A nanobody against a Eubacteriaceae phosphoglycerate mutase

The target is the 2,3-diphosphoglycerate-dependent phosphoglycerate mutase of Eubacteriaceae, an enzyme of glycolysis.

Target sequence: MKFTLVRHVETTGNYENRFAGVTETLYTQKGKEQFIKLTNALKEYKVDNIYSSPISRALNIANKIGEYTNTEVKVIDVLSEMNFGIFENLTFEEVVRDHNEHWLGWESDYLNYQIPEGDSLKLFHQRISDFLDTIKNEDGTCMIVCHGGTIQSIVTHLLNLQVLDRWHFHIPLGGIVEISYKENFGMLNKLHSLV

The binder is a nanobody, numbered sequentially along its chain.

Starting sequence: QVQLQESGGGLVQPGGSLRLSCAASGTLDVFGAYGWYRQAPGKERELVASIAGPGITKYAESVEGRFTISRDNVKNTLYLQMNSLKPEDTAMYYCRDFIRDSWGQGTQVTVSS

Backbone model:
Amino acid sequence: MKFTLVRHVETTGNYENRFAGVTETLYTQKGKEQFIKLTNALKEYKVDNIYSSPISRALNIANKIGEYTNTEVKVIDVLSEMNFGIFENLTFEEVVRDHNEHWLGWESDYLNYQIPEGDSLKLFHQRISDFLDTIKNEDGTCMIVCHGGTIQSIVTHLLNLQVLDRWHFHIPLGGIVEISYKENFGMLNKLHSLV
Amino acid sequence: QVQLQESGGGLVQPGGSLRLSCAASGTLDVFGAYGWYRQAPGKERELVASIAGPGITKYAESVEGRFTISRDNVKNTLYLQMNSLKPEDTAMYYCRDFIRDSWGQGTQVTVSS
């Protein structure tokens, strides 16, 4: 399988430095400009399948590319960003003020600590890995339109890396990652901003 | 636009301690990546310590066990605690935001007997 991974553009959550996993956010003015630039850059990217997160900030991009390429968009719930639970839509200052116990718990064991009402990194990575295992050995090409954390999980899984190796991969807003995967071997061919 | 400013350098005897601070003019990203570099006279700048994501730290072999990088996202400040200082730690120390590719102006650390 040849993967093209696309991170959504700037939202109010990004600009305000808020935890935005499942929280629906609006594009900023810069994000609207990035949306146009990103979707124009990808309008001739022909793939066999388009998969998308259900979250509007990603799905809007996937739907626009699907229109340009006349390709069905398949909405995949497990491609959502990490669910930050009780941290959703809070700044770091608000998290420390209102939920410091849970922040300290997460900081001490980022991999296994499950944020109340949310994910652990381990559970988040597992659901993405399980989806990838259903498609990675197929021939052809796909596009996945999703989130920074989701793309980090996809990259670490396809390259046979550890979950905590994800922090070596900075996925910019409006960024693209290209991976070729065959016979249990993944190769990172591109990590680039299109905006 | 984030500007970085180091402080806490100075003259110290071998075996002493210093704590460097790097104040950011804006918000440090909880999932960001930051580091401390040093440059001794006549040498190239080298990475000393880094912190990425919520708390993944790495150290140069020459400072491991003696130096500790940390950050305070409430105060938007990056720290380098330097213990058991040696003359070879004498350098200008710089903080860096890897994602924004920004540097501080540096703070001098001098370790002499």
């Amino acid at each position: 399988m040849k993967f093209t991974l696309v991170r959504h553009v700037e939202t109010t959550g990004n600009y305000e430095n808020r935890f935005a996993g499942v929280t629906e956010t609006l594009y900023t003015q810069k994000g609207k400009e990035q949306f146009i630039k990103l979707t124009n850059a990808l309008k001739e990217y022909k793939v066999d399948n388009i998969y998308s997160s259900p979250i509007s900030r990603a799905l809007n991009i996937a739907n626009k590319i699907g229109e340009y390429t006349n390709t069905e968009v398949k909405v995949i719930d497990v491609l959502s960003e990490m669910n930050f639970g009780i941290f959703e839509n809070l700044t770091f200052e608000e998290v420390v003020r209102d939920h410091n116990e849970h922040w300290l718990g997460w900081e001490s064991d980022y991999l296994n600590y499950q944020i109340p009402e949310g994910d652990s990194l381990k559970l988040f990575h597992q659901r993405i890995s399980d989806f990838l295992d259903t498609i990675k050995n197929e021939d052809g090409t796909c596009m996945i339109v999703c989130h920074g954390g989701t793309i980090q999980s996809i990259v670490t899984h396809l390259l046979n890396l550890q979950v905590l190796d994800r922090w070596h991969f900075h996925i910019p807003l409006g960024g693209i990652v290209e991976i070729s995967y065959k016979e249990n071997f993944g190769m990172l061919n591109k990590l680039h901003s299109l905006v | 636009q984030v500007q970085l400013q180091e402080s806490g350098g100075g003259l110290v005897q071998p075996g002493g301690s210093l704590r460097l601070s790097c104040a950011a003019s804006g918000t440090l990203d909880v999932f960001g990546a930051y580091g401390w570099y040093r440059q001794a006279p006549g040498k190239e700048r080298e990475l000393v310590a880094s912190i990425a994501g919520p708390g993944i730290t790495k150290y140069a072999e020459s400072v491991e066990g003696r130096f500790t990088i940390s950050r305070d996202n409430v105060k938007n400040t990056l720290y380098l605690q330097m213990n058991s200082l040696k003359p070879e730690d004498t350098a200008m120390y710089y903080c860096r935001d890897f994602i924004r590719d920004s540097w501080g102006q540096g703070t001098q650390v001098t370790v002499s007997s």

The target's site is rich in aromatic rings. Helices supply Phe92, Val96, Trp103, Trp106, Glu107, Leu164, Asp165, Trp167 and His168, and loops add Asn17, Phe19, Phe84, Tyr110 and His170. The nanobody meets it with all three CDR loops and with framework residues Asn73 and Val74. Every structure and outcome here is computed, and none has been checked by experiment. Each variant is built on, and compared with, the best design so far, called the working design.

1. Valine in place of Pro54, in CDR2, is expected to enhance affinity. Proline lies against the target's Tyr110 and Trp167. Valine keeps Tyr110, gives up Trp167 and adds Trp103, Trp106 and Glu107. A compact, branched hydrocarbon plausibly fits these rings better, and removing proline may also free the loop's backbone. This variant becomes the working design.

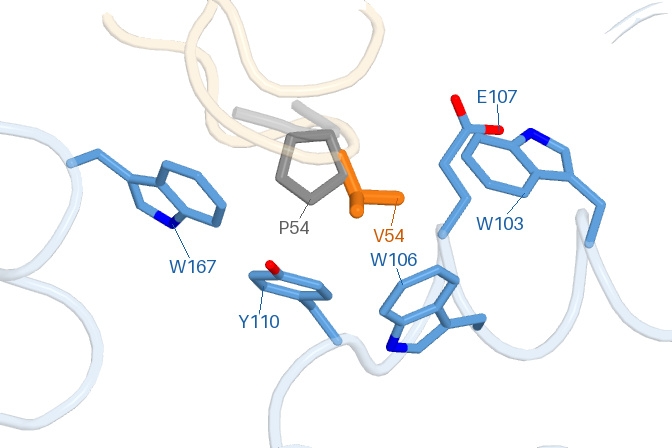
Valine in place of binder Pro54 near target Trp103, Trp106, Glu107, Tyr110 and Trp167, with the old side chain gray, the new one orange and target residues blue. Only one of the repeated predictions is pictured each time, with dashes for its possible hydrogen bonds; only those that persist from model to model count as bonds in the text.

2. With serine in place of Gly55, also in CDR2, the variant scores above the working design. Glycine has no lasting contact, whereas serine rests against the target's Glu107 and hydrogen-bonds to its backbone. The binder's Ile56 also gains contact with target Tyr110. The new bond probably helps to seat the loop, and Ser55 is carried forward.

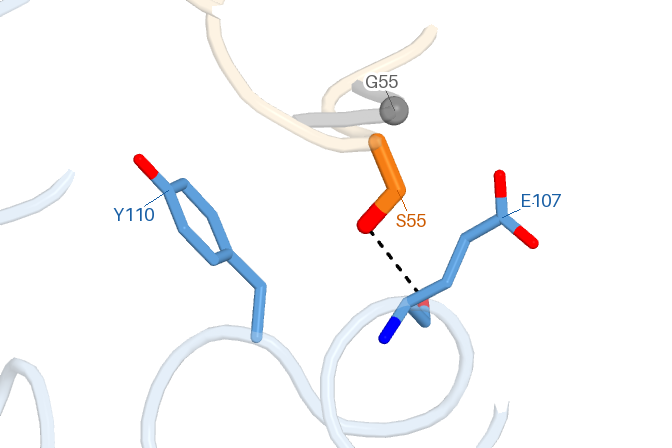
Serine in place of binder Gly55, with target Glu107 and Tyr110.

3. Isoleucine in place of Thr27 and proline in place of Ala33, both in CDR1, together with valine in place of Ile56 in CDR2, are expected to enhance affinity. The contacts do not explain the gain. Before and after, binder residue 27 only grazes target Asn17, residue 33 has no steady partner, and residue 56 lies against target Tyr110 and Leu164. Proline might stiffen CDR1, but no swap can be credited individually. All three enter the working design.

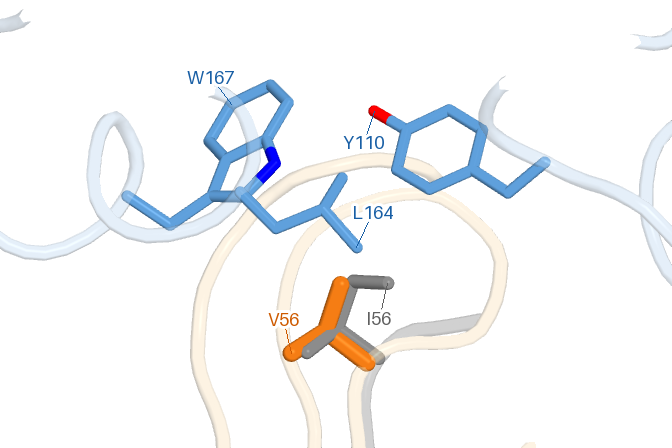
Valine in place of binder Ile56, with target Tyr110, Leu164 and Trp167.

4. This variant has leucine in place of Val30 in CDR1, plus arginine in place of Ser55 and proline in place of Val56 in CDR2. It scores far below the working design, and no reliable binding pose emerges. The swaps alter Val30's contact with target Phe19 and Phe92, Ser55's hydrogen bond, and Val56's contact with target Tyr110 and Leu164. Arginine's length or proline's backbone restraint could be responsible, as could leucine's shape. None is kept.

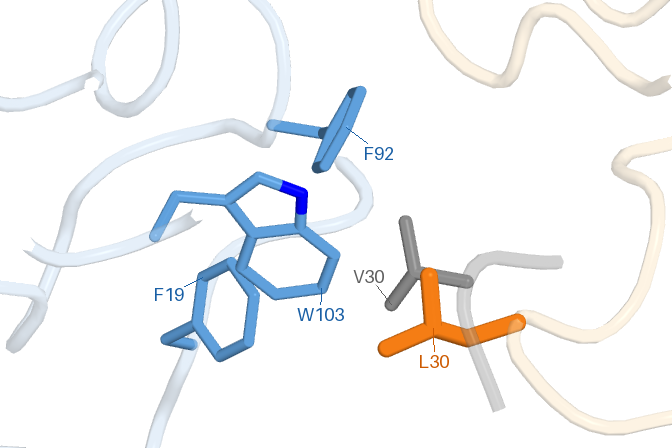
Leucine in place of binder Val30, with target Phe19, Phe92 and Trp103.

5. Leucine in place of Gly53 and asparagine in place of Ser55 in CDR2, with leucine in place of Ile99 in CDR3, are expected to reduce affinity sharply. The nanobody can no longer be placed with confidence. In the working design, Gly53 skims target Tyr110 and Trp167, Ser55 bonds to target Glu107, and Ile99 leans on target His170. Crowding at binder position 53 is one possible cause among the three swaps, which are all dropped.

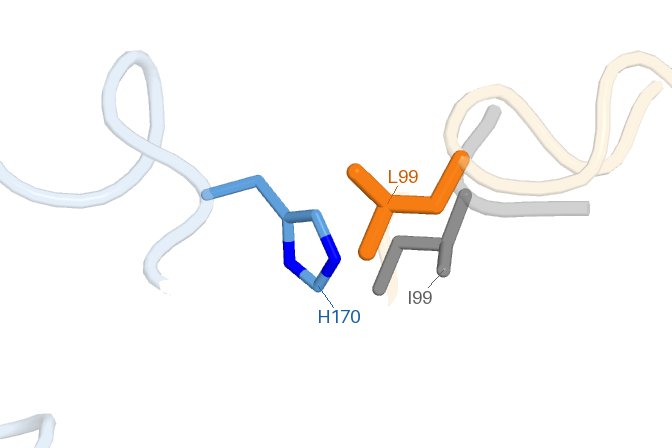
Leucine in place of binder Ile99 beside target His170, with the variant laid onto the earlier design's pose.

6. Tyrosine in place of Phe31 in CDR1, aspartate in place of Lys58 in CDR2 and valine in place of Ile99 in CDR3 put the variant far below the working design. Its pose is uncertain. Phe31 sits among target Phe19, Phe84, Trp106 and Trp167, where an added hydroxyl may be costly to bury. Lys58, which hydrogen-bonds to target His168 in the starting design, by now only brushes His168 and Asp165, and an aspartate could be repelled by the latter. Valine offers target His170 less surface. These effects cannot be separated, and the working design stands.

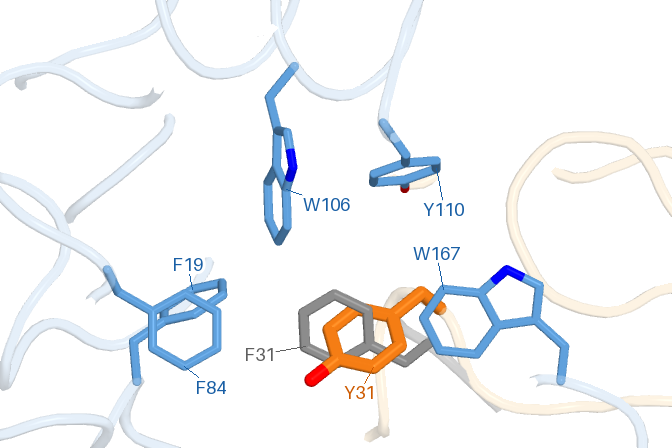
Tyrosine in place of binder Phe31, with target Phe19, Phe84, Trp106, Tyr110 and Trp167.

7. Histidine in place of Gly53, in CDR2, is expected to reduce affinity greatly. No dependable pose remains. Glycine has only faint contact with target Tyr110 and Trp167, yet this single swap is enough to upset the model. There may be no room for a large side chain, or the loop may need a backbone shape that glycine adopts easily. Gly53 stays.

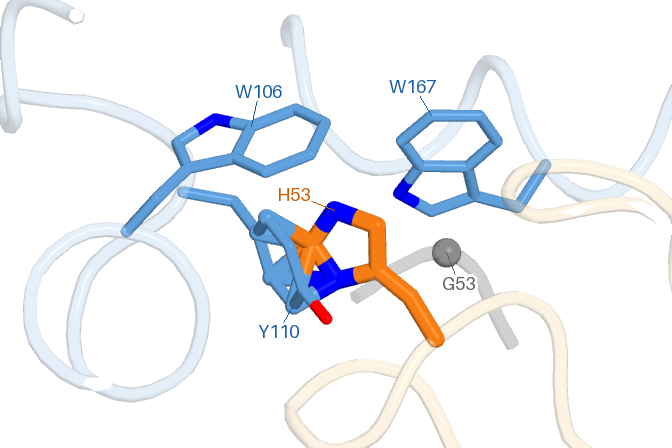
Histidine in place of binder Gly53, with target Trp106, Tyr110 and Trp167.

8. Asparagine in place of Val54, in CDR2, scores far below the working design. The model cannot settle on a complex. Asparagine is close to valine in size, but brings a polar amide to a position bordered by target Trp103, Trp106, Glu107 and Tyr110. Shedding its water for a largely aromatic surface is probably unfavorable, and valine is retained.

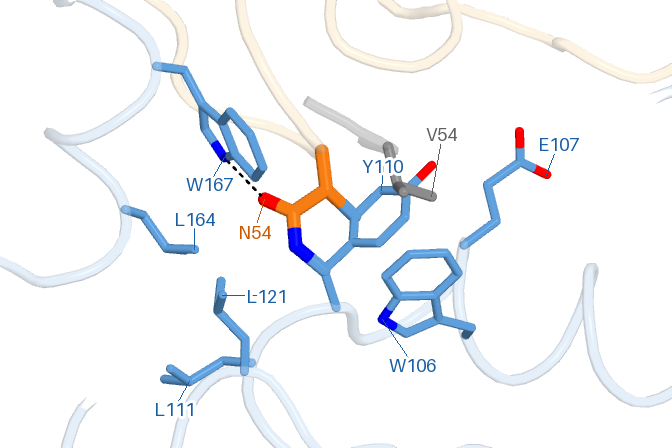
Asparagine in place of binder Val54, with target residues including Trp106, Glu107, Tyr110 and Trp167.

9. Serine in place of Val30, in CDR1, is expected to reduce affinity steeply. The binding arrangement becomes unreliable. Valine sets its hydrocarbon against target Phe19 and Phe92, and the smaller, polar serine presumably cannot cover those rings as well. The swap is set aside.

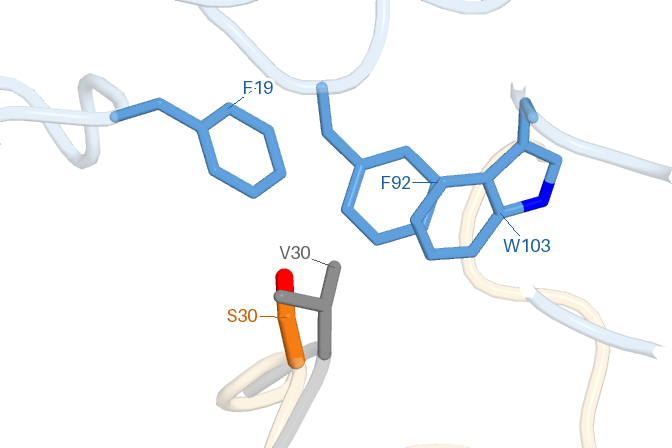
Serine in place of binder Val30, with target Phe19, Phe92 and Trp103.

10. Three CDR2 swaps, tryptophan in place of Val54, tryptophan in place of Ser55 and histidine in place of Lys58, score far below the working design. Binder Trp54 keeps target Trp103 and Glu107 and reaches Phe92, while binder Trp55 takes over Trp106 and Tyr110 and adds Trp167. Binder Val56 also gains Trp167, and His58 just grazes target His168. However, the hydrogen bond to target Glu107 disappears, and binder Phe31 loses target Phe84. The large rings may find new partners at the expense of the overall fit. None of the swaps is adopted.

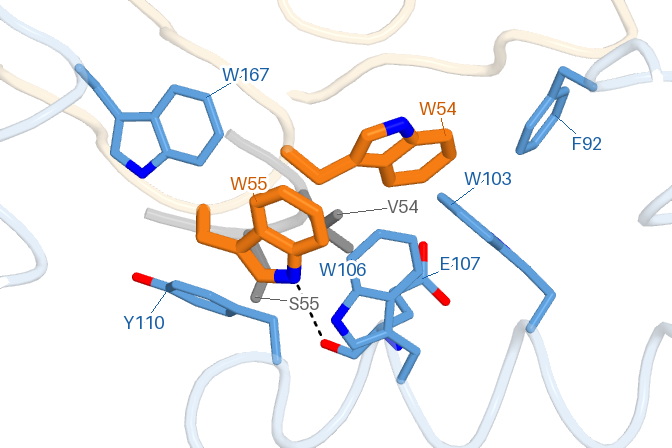
Tryptophans in place of binder Val54 and Ser55, with target Phe92, Trp103, Trp106, Glu107, Tyr110 and Trp167.

11. With tyrosine in place of Phe31, leucine in place of Gly53 and arginine in place of Ile99, one swap in each CDR, expected affinity is greatly reduced. No credible pose is found. The variant adds a hydroxyl beside the target's Phe19, Phe84, Trp106 and Trp167, bulk near Tyr110, and a charge where isoleucine meets His170. Variant 7 makes binder position 53 a suspect, without clearing the others. The working design is unchanged.

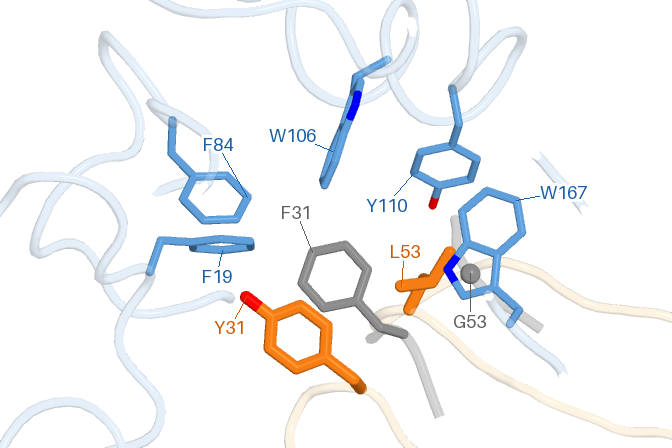
Tyrosine in place of binder Phe31 and leucine in place of Gly53, with target Phe19, Phe84, Trp106, Tyr110 and Trp167.

12. Phenylalanine in place of Val54, in CDR2, scores far below the working design. It touches the same target residues as valine: Trp103, Trp106, Glu107 and Tyr110. The losses lie elsewhere, as binder Phe31 leaves target Phe84, Ser55 loses its hydrogen bond, and Val56 leaves target Tyr110. The larger ring seems to push neighboring residues off the surface, so being hydrophobic is not enough here. Valine stays.

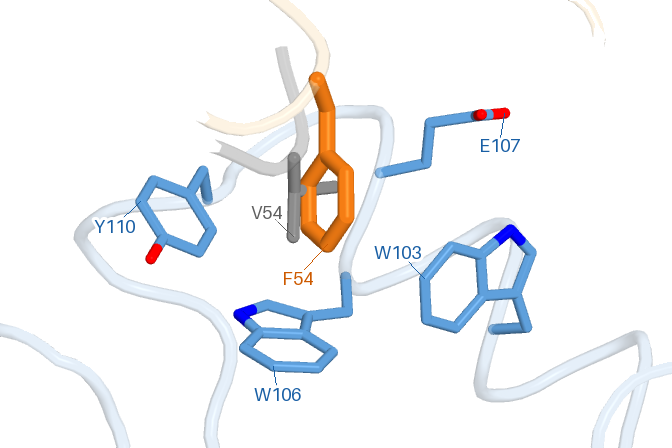
Phenylalanine in place of binder Val54, with target Trp103, Trp106, Glu107 and Tyr110.

13. Valine in place of Phe31 in CDR1, with tyrosine in place of Gly53 and asparagine in place of Ser55 in CDR2, is expected to reduce affinity severely. The nanobody's placement is left in doubt. Valine probably underfills the space among target Phe19, Phe84, Trp106 and Trp167, tyrosine may crowd the loop, and asparagine may not reproduce serine's bond to target Glu107. The share of each is unknown, and all are discarded.

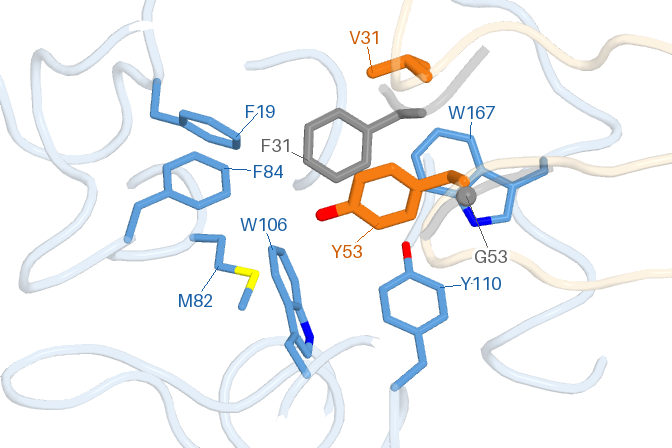
Valine in place of binder Phe31 and tyrosine in place of Gly53, laid onto the earlier design's pose, with target residues including Phe19, Phe84, Trp106, Tyr110 and Trp167.

14. Proline in place of Val54, restoring the original CDR2 residue, scores far below the working design. Proline touches target Trp103, Trp106 and Tyr110 but misses Glu107, and binder Val56 loses target Tyr110. This agrees with variant 1 and suggests that valine supports its neighbors as well as making its own contacts. It is kept.

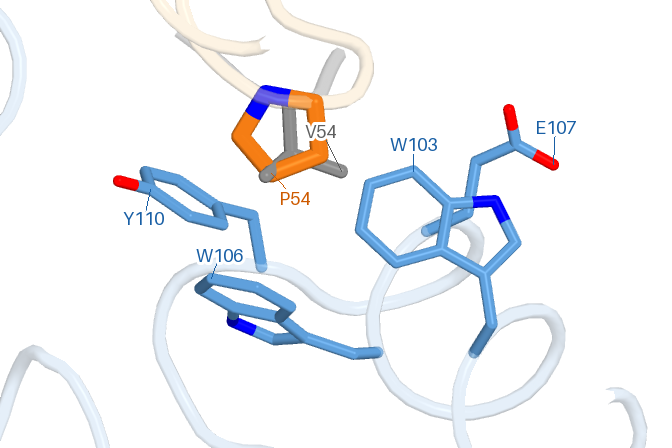
Proline in place of binder Val54, with target Trp103, Trp106, Glu107 and Tyr110.

15. A large reduction in affinity is expected from serine in place of Val54, in CDR2. The modelled complex is no longer trustworthy. Serine likely offers too little nonpolar surface to target Trp103, Trp106 and Tyr110, echoing the result with asparagine. The working design carries on.

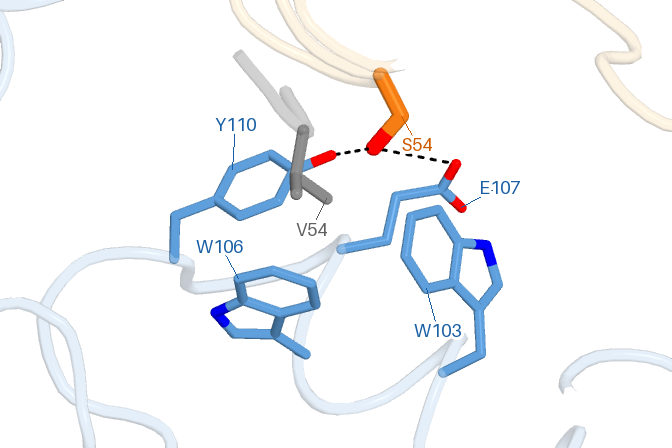
Serine in place of binder Val54, with target Trp103, Trp106, Glu107 and Tyr110.

16. Isoleucine in place of Val30, in CDR1, scores about level with the working design. It preserves the contacts with target Phe19 and Phe92 and extends to Trp103. The position appears to have room for one more carbon on a similarly branched side chain, but the extra contact brings no clear benefit. Val30 remains.

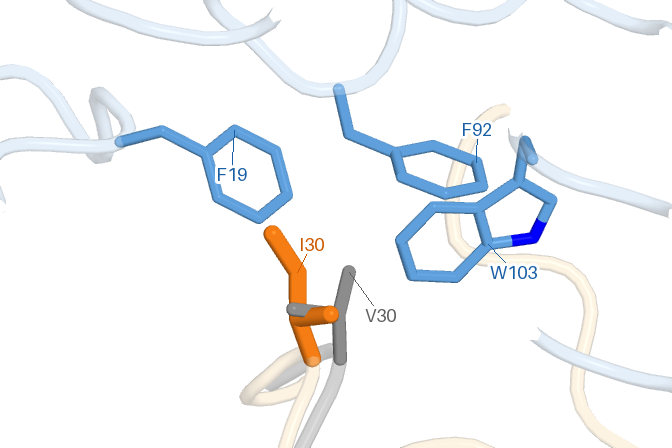
Isoleucine in place of binder Val30, with target Phe19, Phe92 and Trp103.

17. Threonine in place of Ile27 and serine in place of Val30 in CDR1, with lysine in place of Gly53 in CDR2, score far below the working design. No convincing pose results. Ile27 has only marginal contact with target Asn17, while serine at binder position 30 is damaging even alone in variant 9. A long, charged lysine near target Tyr110 and Trp167 may add to the loss. The swaps are not kept.

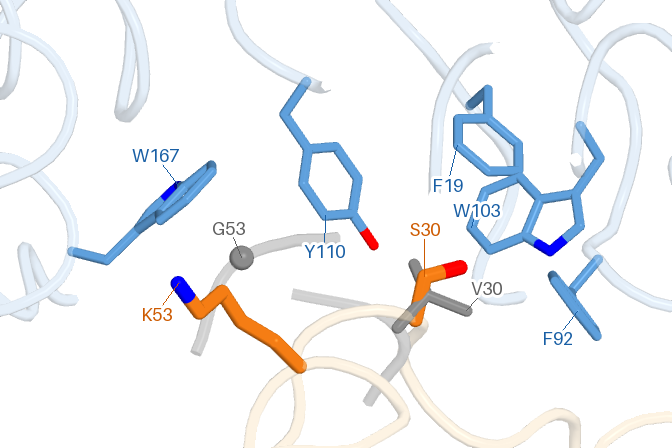
Serine in place of binder Val30 and lysine in place of Gly53, with target Phe19, Phe92, Trp103, Tyr110 and Trp167.

The best design overall is variant 3, which differs from the start by Ile27, Pro33, Val54, Ser55 and Val56. It scores far above the starting design, and its interface is predicted with confidence.

Final sequence: QVQLQESGGGLVQPGGSLRLSCAASGILDVFGPYGWYRQAPGKERELVASIAGVSVTKYAESVEGRFTISRDNVKNTLYLQMNSLKPEDTAMYYCRDFIRDSWGQGTQVTVSS

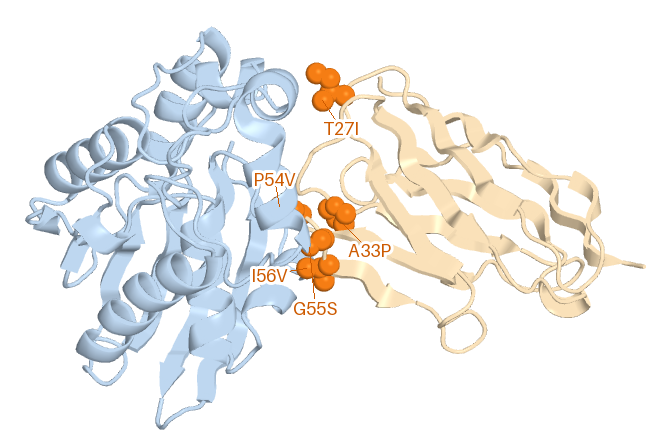
The whole final complex, with the target pale blue, the binder pale orange and the side chains that differ from the start as orange spheres.

The predictions favor compact hydrophobic side chains fitted against the target's aromatic rings. Binder position 54 does best with valine against target Trp103, Trp106, Glu107 and Tyr110. Position 55 benefits from a serine that hydrogen-bonds to the Glu107 backbone, and position 30 takes valine or isoleucine against target Phe19 and Phe92. Binder Phe31 sits in the aromatic cluster of target Phe19, Phe84, Trp106 and Trp167, Val56 meets target Tyr110 and Leu164, and Ile99 meets target His170, though these three positions are only ever changed in combination. The binder's Ala52, Asn73 and Val74 complete the interface against target Trp167, Phe92 and Val96, respectively.

The predictions disfavor polar residues, proline or large rings at binder position 54, and serine at position 30. They also favor leaving Gly53 alone, since every variant with a bulky residue there scores far lower. Added bulk in CDR2 is best avoided when it costs the contacts its neighbors already make.